The target is a DUF4157 domain-containing protein from Bacteroidales.

Target sequence: MHIIGNKRIPFRGFQAINLFGIVFARRECLPLSAVTINHEKIHTQQMRELAFFPFYLLYVAEWMFKSIRRRSFRQGYLSISFEREAYANQEDLSYLEKRKRWGFVKYM

Starting binder sequence: QSEEEQYHEGLRRVYEISSGPARFLEKKAKGNPAAESLYRKLKAKLDRFRELVEDPDADPEEVGETLVAMIPYGMATSFEIIKAALQ

Modelled complex:
């Protein structure tokens, strides 16, 4: 996985952003923990399964829907199926070796 | 390799990785005027992004704005393709 340290993106308050499987991390947040790296690897796999652009569409649509239901952008974020899969499995560093295709579906 | 060089290499890889999915959207948009129109906007941003990542004097703000703009156009193109497929 490519992890790029920089001082531009993402906004302060966030450690890293995953753009098409390339992770841009704020310089002050390096090195990223193994758990954080695994979280982003799970997202990169989700992106590949959904051909990248449809992934972003579904991510934002689900985030908006769940933010309305929970009356909170943060609770909406934590409820996104892609994020729930990532958070549930990020501490298992071998998760991607055993992950079945469409693993996020059971977190919908 | 310096941090700045790594940053620019990262941007070049983003272009490379996104170009395949964009070509896939082009193929799926064919015969769908709404999707084709949105694809042309995505393509314009992707082409501009390529120019910017190859230009050592590129304005960093324009690089970021162009990269960010690719996402909503790619999303919108995908939406029109999926909408048509569900009819």
């Amino acid at each position: 996985m490519h992890i790029i340290g920089n001082k531009r993106i993402p906004f302060r308050g966030f450690q890293a952003i995953n753009l098409f499987g390339i992770v841009f991390a704020r310089r002050e947040c390096l090195p990223l923990s193994a758990v954080t790296i695994n979280h982003e690897k799970i997202h990169t796999q989700q992106m590949r399964e959904l051909a990248f652009f449809p992934f972003y569409l579904l991510y934002v649509a689900e985030w908006m829907f769940k933010s309305i239901r929970r009356r909170s952008f943060r609770q909406g974020y934590l409820s996104i199926s892609f994020e729930r899969e990532a958070y549930a499995n990020q501490e298992d560093l071998s998760y991607l070796e055993k992950r079945k295709r469409w693993g996020f579906v059971k977190y919908m | 390799q310096s941090e700045e060089e790594q940053y620019h290499e990262g941007l070049r890889r983003v272009y490379e990785i996104s170009s395949g999915p964009a070509r896939f959207l082009e193929k799926k948009a064919k015969g769908n005027p709404a999707a084709e129109s949105l694809y042309r906007k995505l393509k314009a941003k992707l082409d501009r992004f390529r120019e910017l990542v190859e230009d050592p004097d590129a304005d960093p703000e324009e690089v970021g704005e162009t990269l960010v703009a690719m996402i909503p156009y790619g999303m919108a193109t995908s939406f029109e393709i999926i909408k048509a497929a569900l009819q």

All structures and effects on binding described here are computed predictions, not experimental measurements.

What happens when the starting binder takes the mutation Q6R, in its first helix?

Result: The predicted effect is positive, and this variant becomes the template, the best design so far, on which the next mutation is made. The original glutamine only grazes target I4, and arginine does the same. The side chain is longer and now carries a positive charge, but it finds no new partner on the target, so the contacts do not explain the gain.

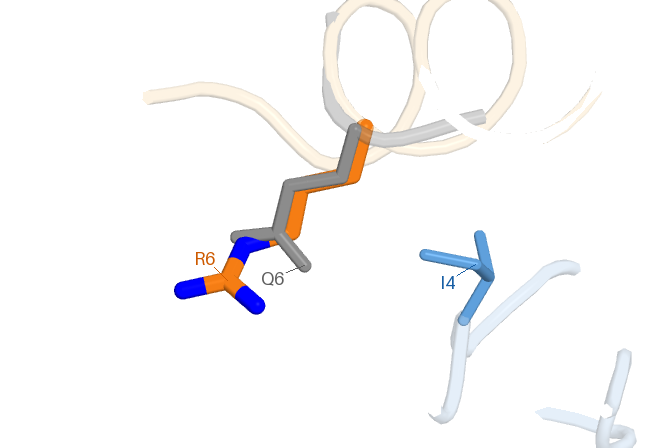
Q6R beside target I4, with the old side chain in gray, the new one in orange and the target in blue. Here and below, any dashes link polar atoms that lie close in one sampled model; the text counts only contacts that most of the models share.

How does P60Q, in the binder's third helix, compare with the template?

Result: The variant scores above the template, and Q60 is carried forward. Proline only brushes target R8, whereas the longer glutamine lies against it. The benefit may come from this fuller contact with a target loop that the binder's E4 and Y7 already engage. Removing proline may also matter, since it restricts the backbone and has no amide hydrogen to donate.

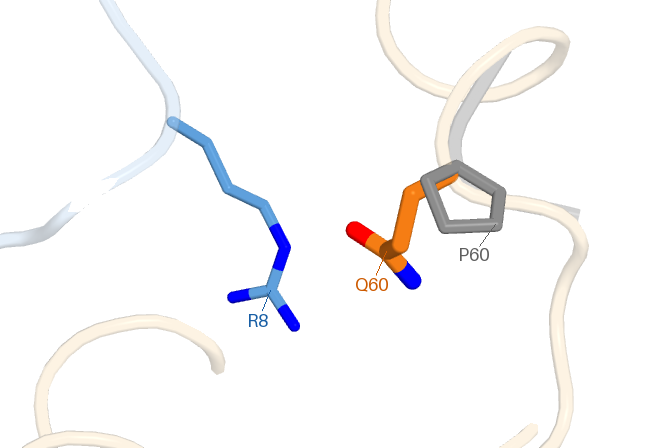
P60Q with target R8.

What does R13K do in the binder's first helix?

Result: The predicted effect is neutral, and the template keeps R13. Arginine rests against target H2 and I22 and forms a hydrogen bond to H2. Lysine preserves the contact with both residues but loses the hydrogen bond. This suggests that the bond adds little, and that a long, positively charged side chain of either kind can cover this patch.

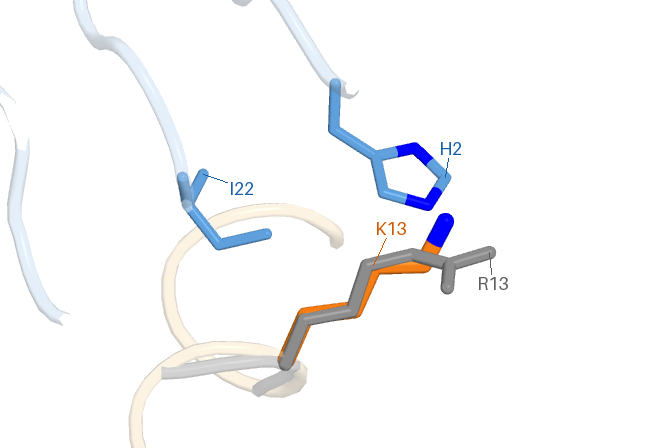
R13K with target H2 and I22.

What is the effect of S18F, further along the same helix?

Result: This variant scores far below the template and is dropped. The small serine sits against target F20. With phenylalanine in its place, the binder cannot be reliably positioned on the target, so there are no new contacts to interpret. An aromatic ring might seem a natural partner for F20, but a likely explanation is that the surfaces meet too closely here to make room for one.

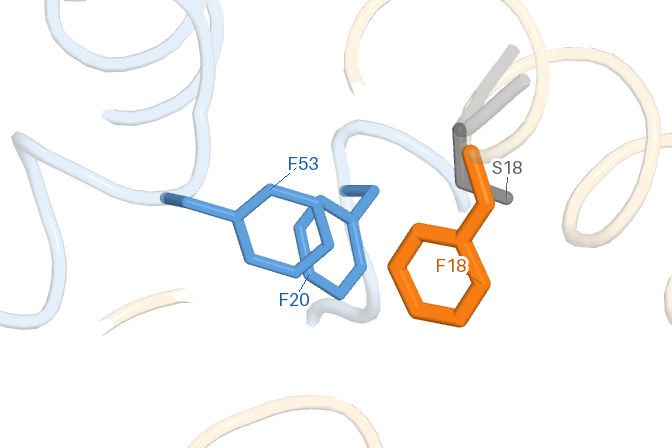
S18F with target F20 and F53.

How does the binder respond to V14E in its first helix?

Result: The predicted effect is strongly negative, so V14 stays. Valine nestles among target F20, I22 and F24, all hydrophobic. Glutamate touches target L19, F20 and I22 instead, placing a negative charge among side chains that cannot compensate for its loss of water. That mismatch probably drives the decline.

The changes also spread along the interface. The binder's E3 loses its contact with target G5 and its salt bridge to R27, and the binder's E4 loses its salt bridge to target R8. New contacts from binder E61 to target R8 and from binder L67 to target F24 do not make up the difference.

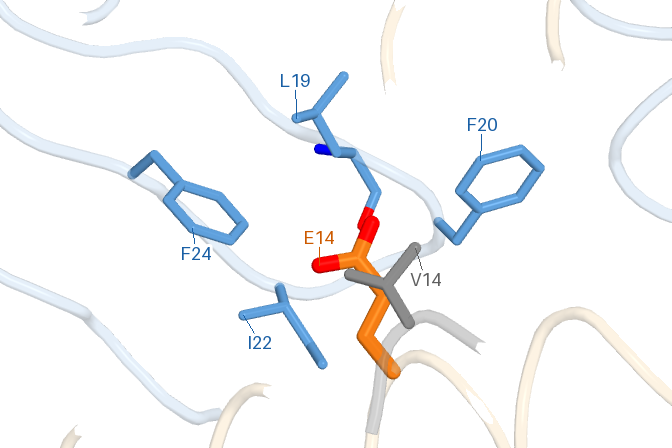
V14E with target L19, F20, I22 and F24.

What follows from F79V, in the binder's third helix?

Result: The variant falls far below the template, which retains F79. Phenylalanine lies against target L57, and valine still reaches that residue, but the neighboring binder residue S78 loses its contact with target P54. Valine offers much less hydrophobic surface, and its branching close to the backbone is less favorable in a helix. Either could weaken the fit of this part of the binder, even with the L57 contact still present.

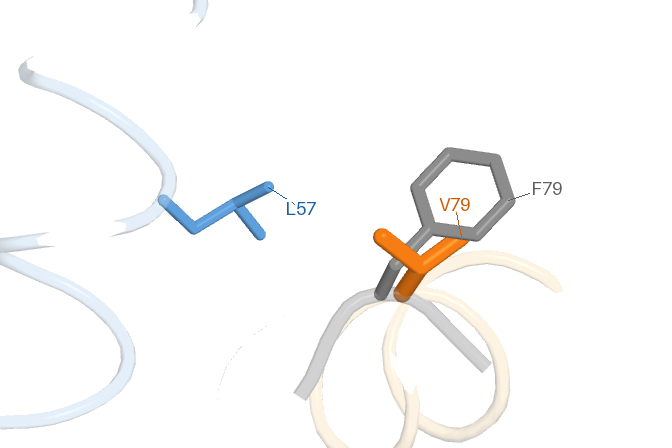
F79V with target L57.

What does I17V change in the binder's first helix?

Result: The variant scores about level with the template, and I17 remains. Isoleucine touches target F20, I22 and F52. Valine, shorter by a carbon, keeps both aromatic partners and lets go of I22. The position appears to tolerate a little trimming while it stays hydrophobic, perhaps because binder R13 and V14 also cover target I22.

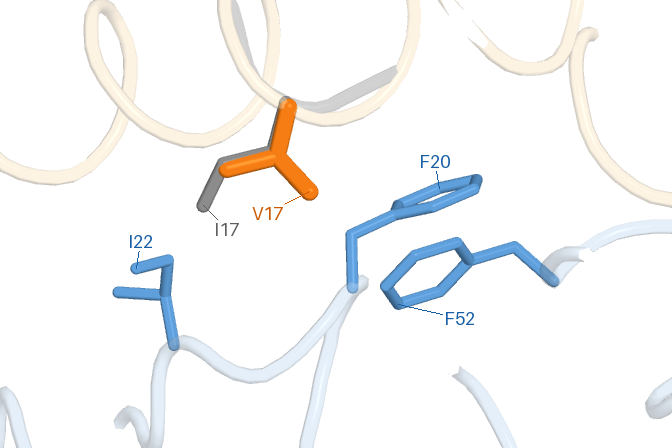
I17V with target F20, I22 and F52.

How does P21S, also in the first helix, fare?

Result: The predicted effect is positive, and S21 joins R6 and Q60 in the template. Proline sits against target F52 and F53. Serine keeps those contacts and adds hydrogen bonds to the backbone of target A51 and F53. Nearby, binder S18 now reaches target F53 and binder L25 reaches target P54, while binder V14 loses its contact with target F20.

Even a stretch of hydrophobic residues has polar backbone groups, and a small side chain with a hydroxyl can get close enough to pair with them. These bonds plausibly account for the gain, although relieving the helix of a proline may contribute too.

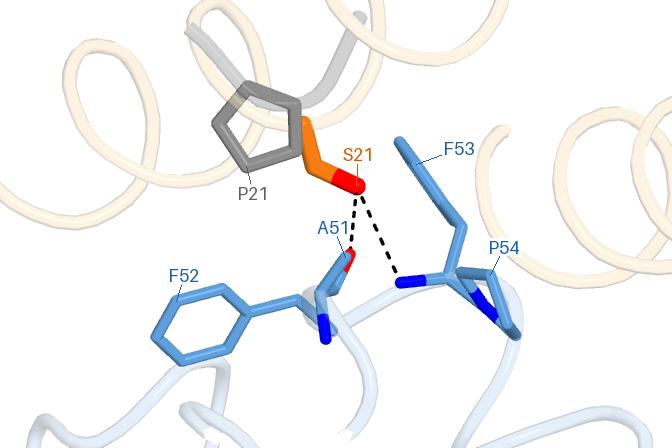
P21S with target A51, F52, F53 and P54.

What comes of G74L in the binder's third helix?

Result: It scores far below the template and is not kept. Glycine makes only marginal contact with target F53. Leucine presses against that residue, but the interface rearranges. Binder S21 loses its hydrogen bond to the F53 backbone, binder I17 leaves target I22, and binder E3 leaves target N6. In exchange, binder V14 meets target L19 and F20, and binder V68 meets target F11.

The space left by glycine probably lets target F53 settle against the binder. Filling it seems to disturb a better arrangement, despite the added hydrophobic contact.

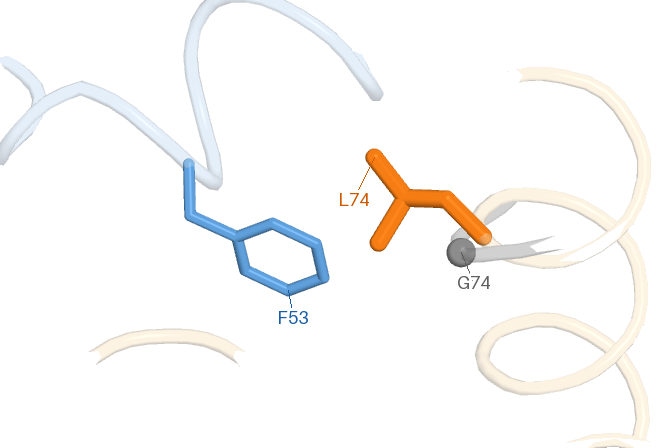
G74L with target F53, the old binder superimposed on the new pose.

What happens with M75Y at the next position?

Result: The predicted effect is negative, so the template keeps M75. Methionine spans target Y56, L57 and V60, which lie on a helix. Tyrosine keeps Y56 and L57 but misses V60, and binder I71 loses its contact with target F20. A flexible, nonpolar chain can presumably follow this uneven surface better than a rigid ring with a polar tip.

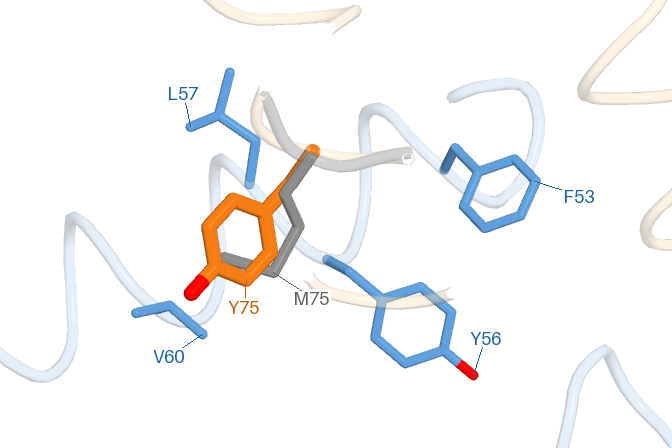
M75Y with target F53, Y56, L57 and V60.

How does the mutation F24W, in the binder's first helix, score?

Result: It comes out about even with the template, and the binder's F24 is retained. Both phenylalanine and tryptophan rest against target A51. The larger ring system is accommodated but picks up no further partner, which suggests that there is spare room here and little to gain by filling it.

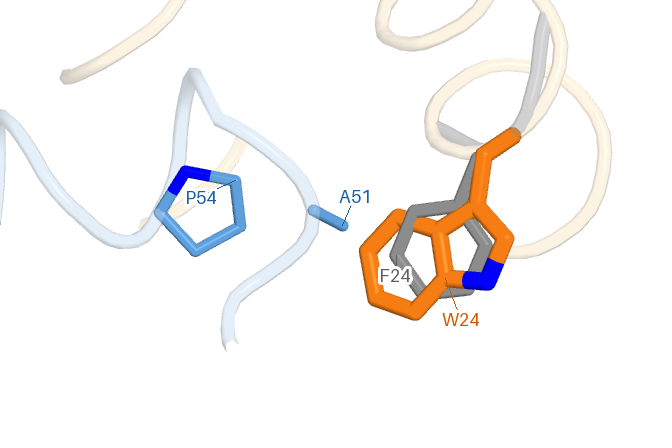
Binder mutation F24W with target A51 and P54.

What does S78I do in the binder's third helix?

Result: The variant scores below the template, and S78 stays. In the template, serine touches target P54 and L57. Isoleucine keeps both and adds target F53, but its neighbors lose out. Binder F24 parts from target A51, binder L25 from target P54, and binder F79 from target L57. The branched side chain may act as a wedge, making its own contacts while holding the surrounding surfaces apart.

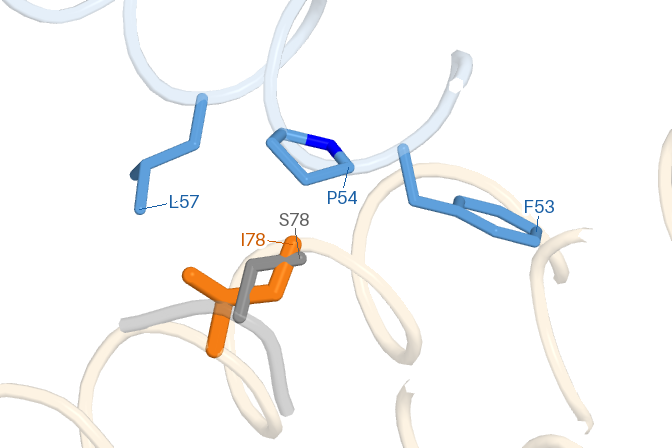
S78I with target F53, P54 and L57.

What is the outcome of L67M, earlier in the third helix?

Result: The predicted effect is neutral, leaving L67 in place. In the template, leucine only skims target L19 and F20. Methionine makes fuller contact with L19, and binder M70 gains a contact with target F53. These additions bring no clear advantage, so either hydrophobic side chain seems adequate at this loosely engaged position.

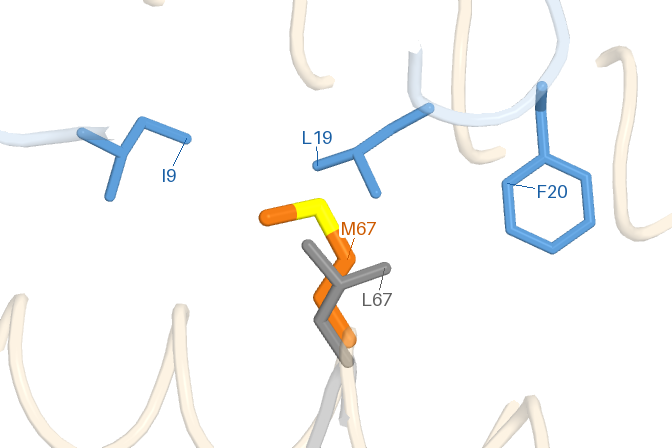
L67M with target I9, L19 and F20.

How does I71V, one helical turn along, affect the binder?

Result: The variant scores much the same as the template, which keeps I71. Isoleucine touches both target F20 and Y56, while valine reaches only Y56. As at binder position 17, a slightly smaller hydrophobic residue is tolerated. Target F20 may be covered well enough by binder I17 and S18.

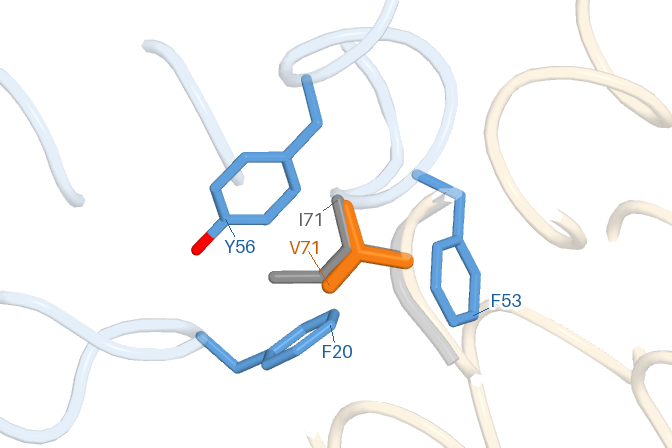
I71V with target F20, F53 and Y56.

What happens when binder position 6 is changed again, with R6S?

Result: The predicted effect is neutral, and R6 remains. Serine, like arginine, has only a glancing contact with target I4. Since a small, uncharged residue does about as well, the earlier gain from Q6R is hard to attribute to arginine's charge or reach. The contacts do not show why glutamine is less favored.

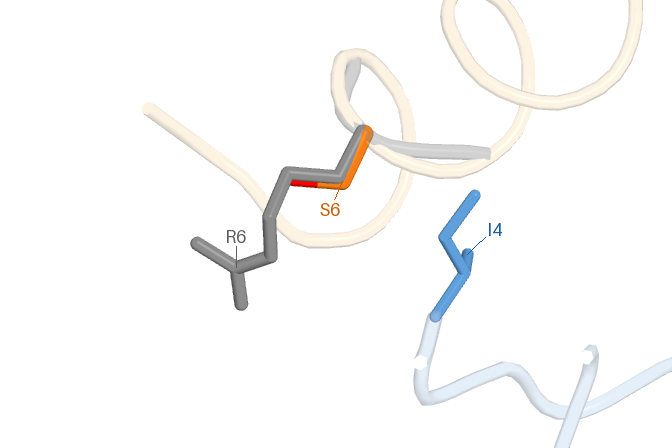
R6S with target I4.

And what does Q60Y do in the binder's third helix?

Result: It scores on a par with the template, so Q60 is retained. Tyrosine lies against target R8, as glutamine does. An aromatic ring can interact well with arginine, but no extra benefit appears here. Together with P60Q, this suggests that reaching R8, or simply replacing proline, matters more than the particular chemistry of the side chain.

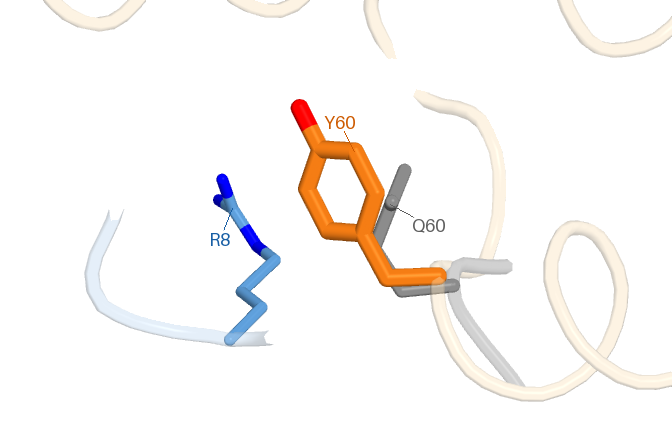
Q60Y with target R8.

What is the effect of A22L in the binder's first helix?

Result: The predicted effect is neutral, and the template keeps A22. Alanine lies just within reach of target F53, and leucine engages it no more closely. Elsewhere, binder V14 regains target F20 and binder M70 meets target F53, without a clear benefit. The extra bulk probably lies outside the closely fitted part of the interface.

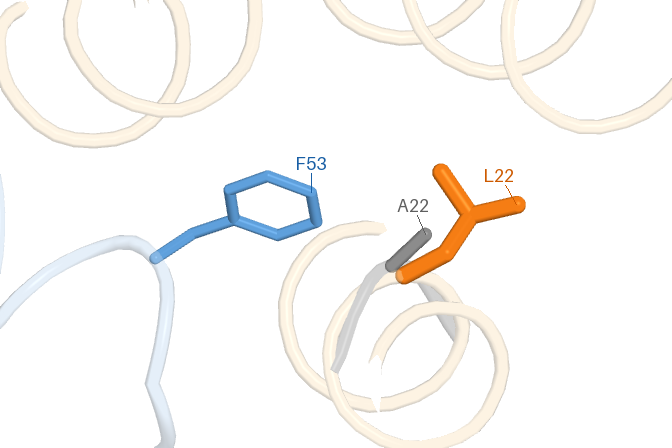
A22L with target F53.

Which design is best overall?

It is the template carrying Q6R/P21S/P60Q. It scores far above the starting binder, and its interface is predicted with confidence.

Final binder sequence: QSEEERYHEGLRRVYEISSGSARFLEKKAKGNPAAESLYRKLKAKLDRFRELVEDPDADQEEVGETLVAMIPYGMATSFEIIKAALQ

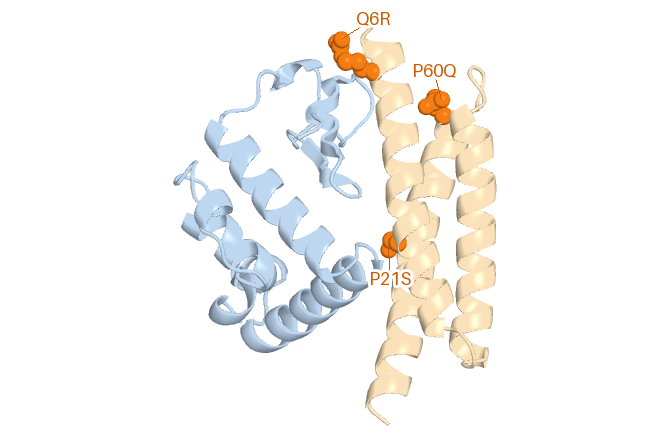
The final complex, with the target in pale blue, the binder in pale orange and the side chains that differ from the start as orange spheres.

What does this target want from a binder?

The predictions favor a largely hydrophobic face built from the binder's first and third helices. On the first, Y7, L11, V14 and I17 together cover target F20, I22, F24 and F52, with an uncharged, nonpolar residue preferred at position 14. On the third, I71 meets target F20 and Y56, flexible M75 spans target Y56, L57 and V60, and a large ring at position 79 lies against target L57. Valine is tolerated at binder position 17 or 71.

Small residues are favored where the binder approaches target F20, F53 and P54, namely S18, G74 and S78. Serine is preferred to proline at binder position 21, where it can hydrogen bond to the backbone of target A51 and F53.

At the polar end, binder E3 and E4 form salt bridges with target R27 and R8, respectively, though neither is tested on its own. Glutamine or tyrosine at binder position 60 reaches target R8, and either arginine or lysine serves at position 13. Binder positions 6, 22, 24 and 67 allow some latitude.

The predictions argue against a negative charge at binder position 14, bulky side chains at 18, 74 or 78, tyrosine at 75 and shrinking 79 to valine. Around target F53 in particular, they favor a close fit that preserves neighboring contacts over added hydrophobic bulk.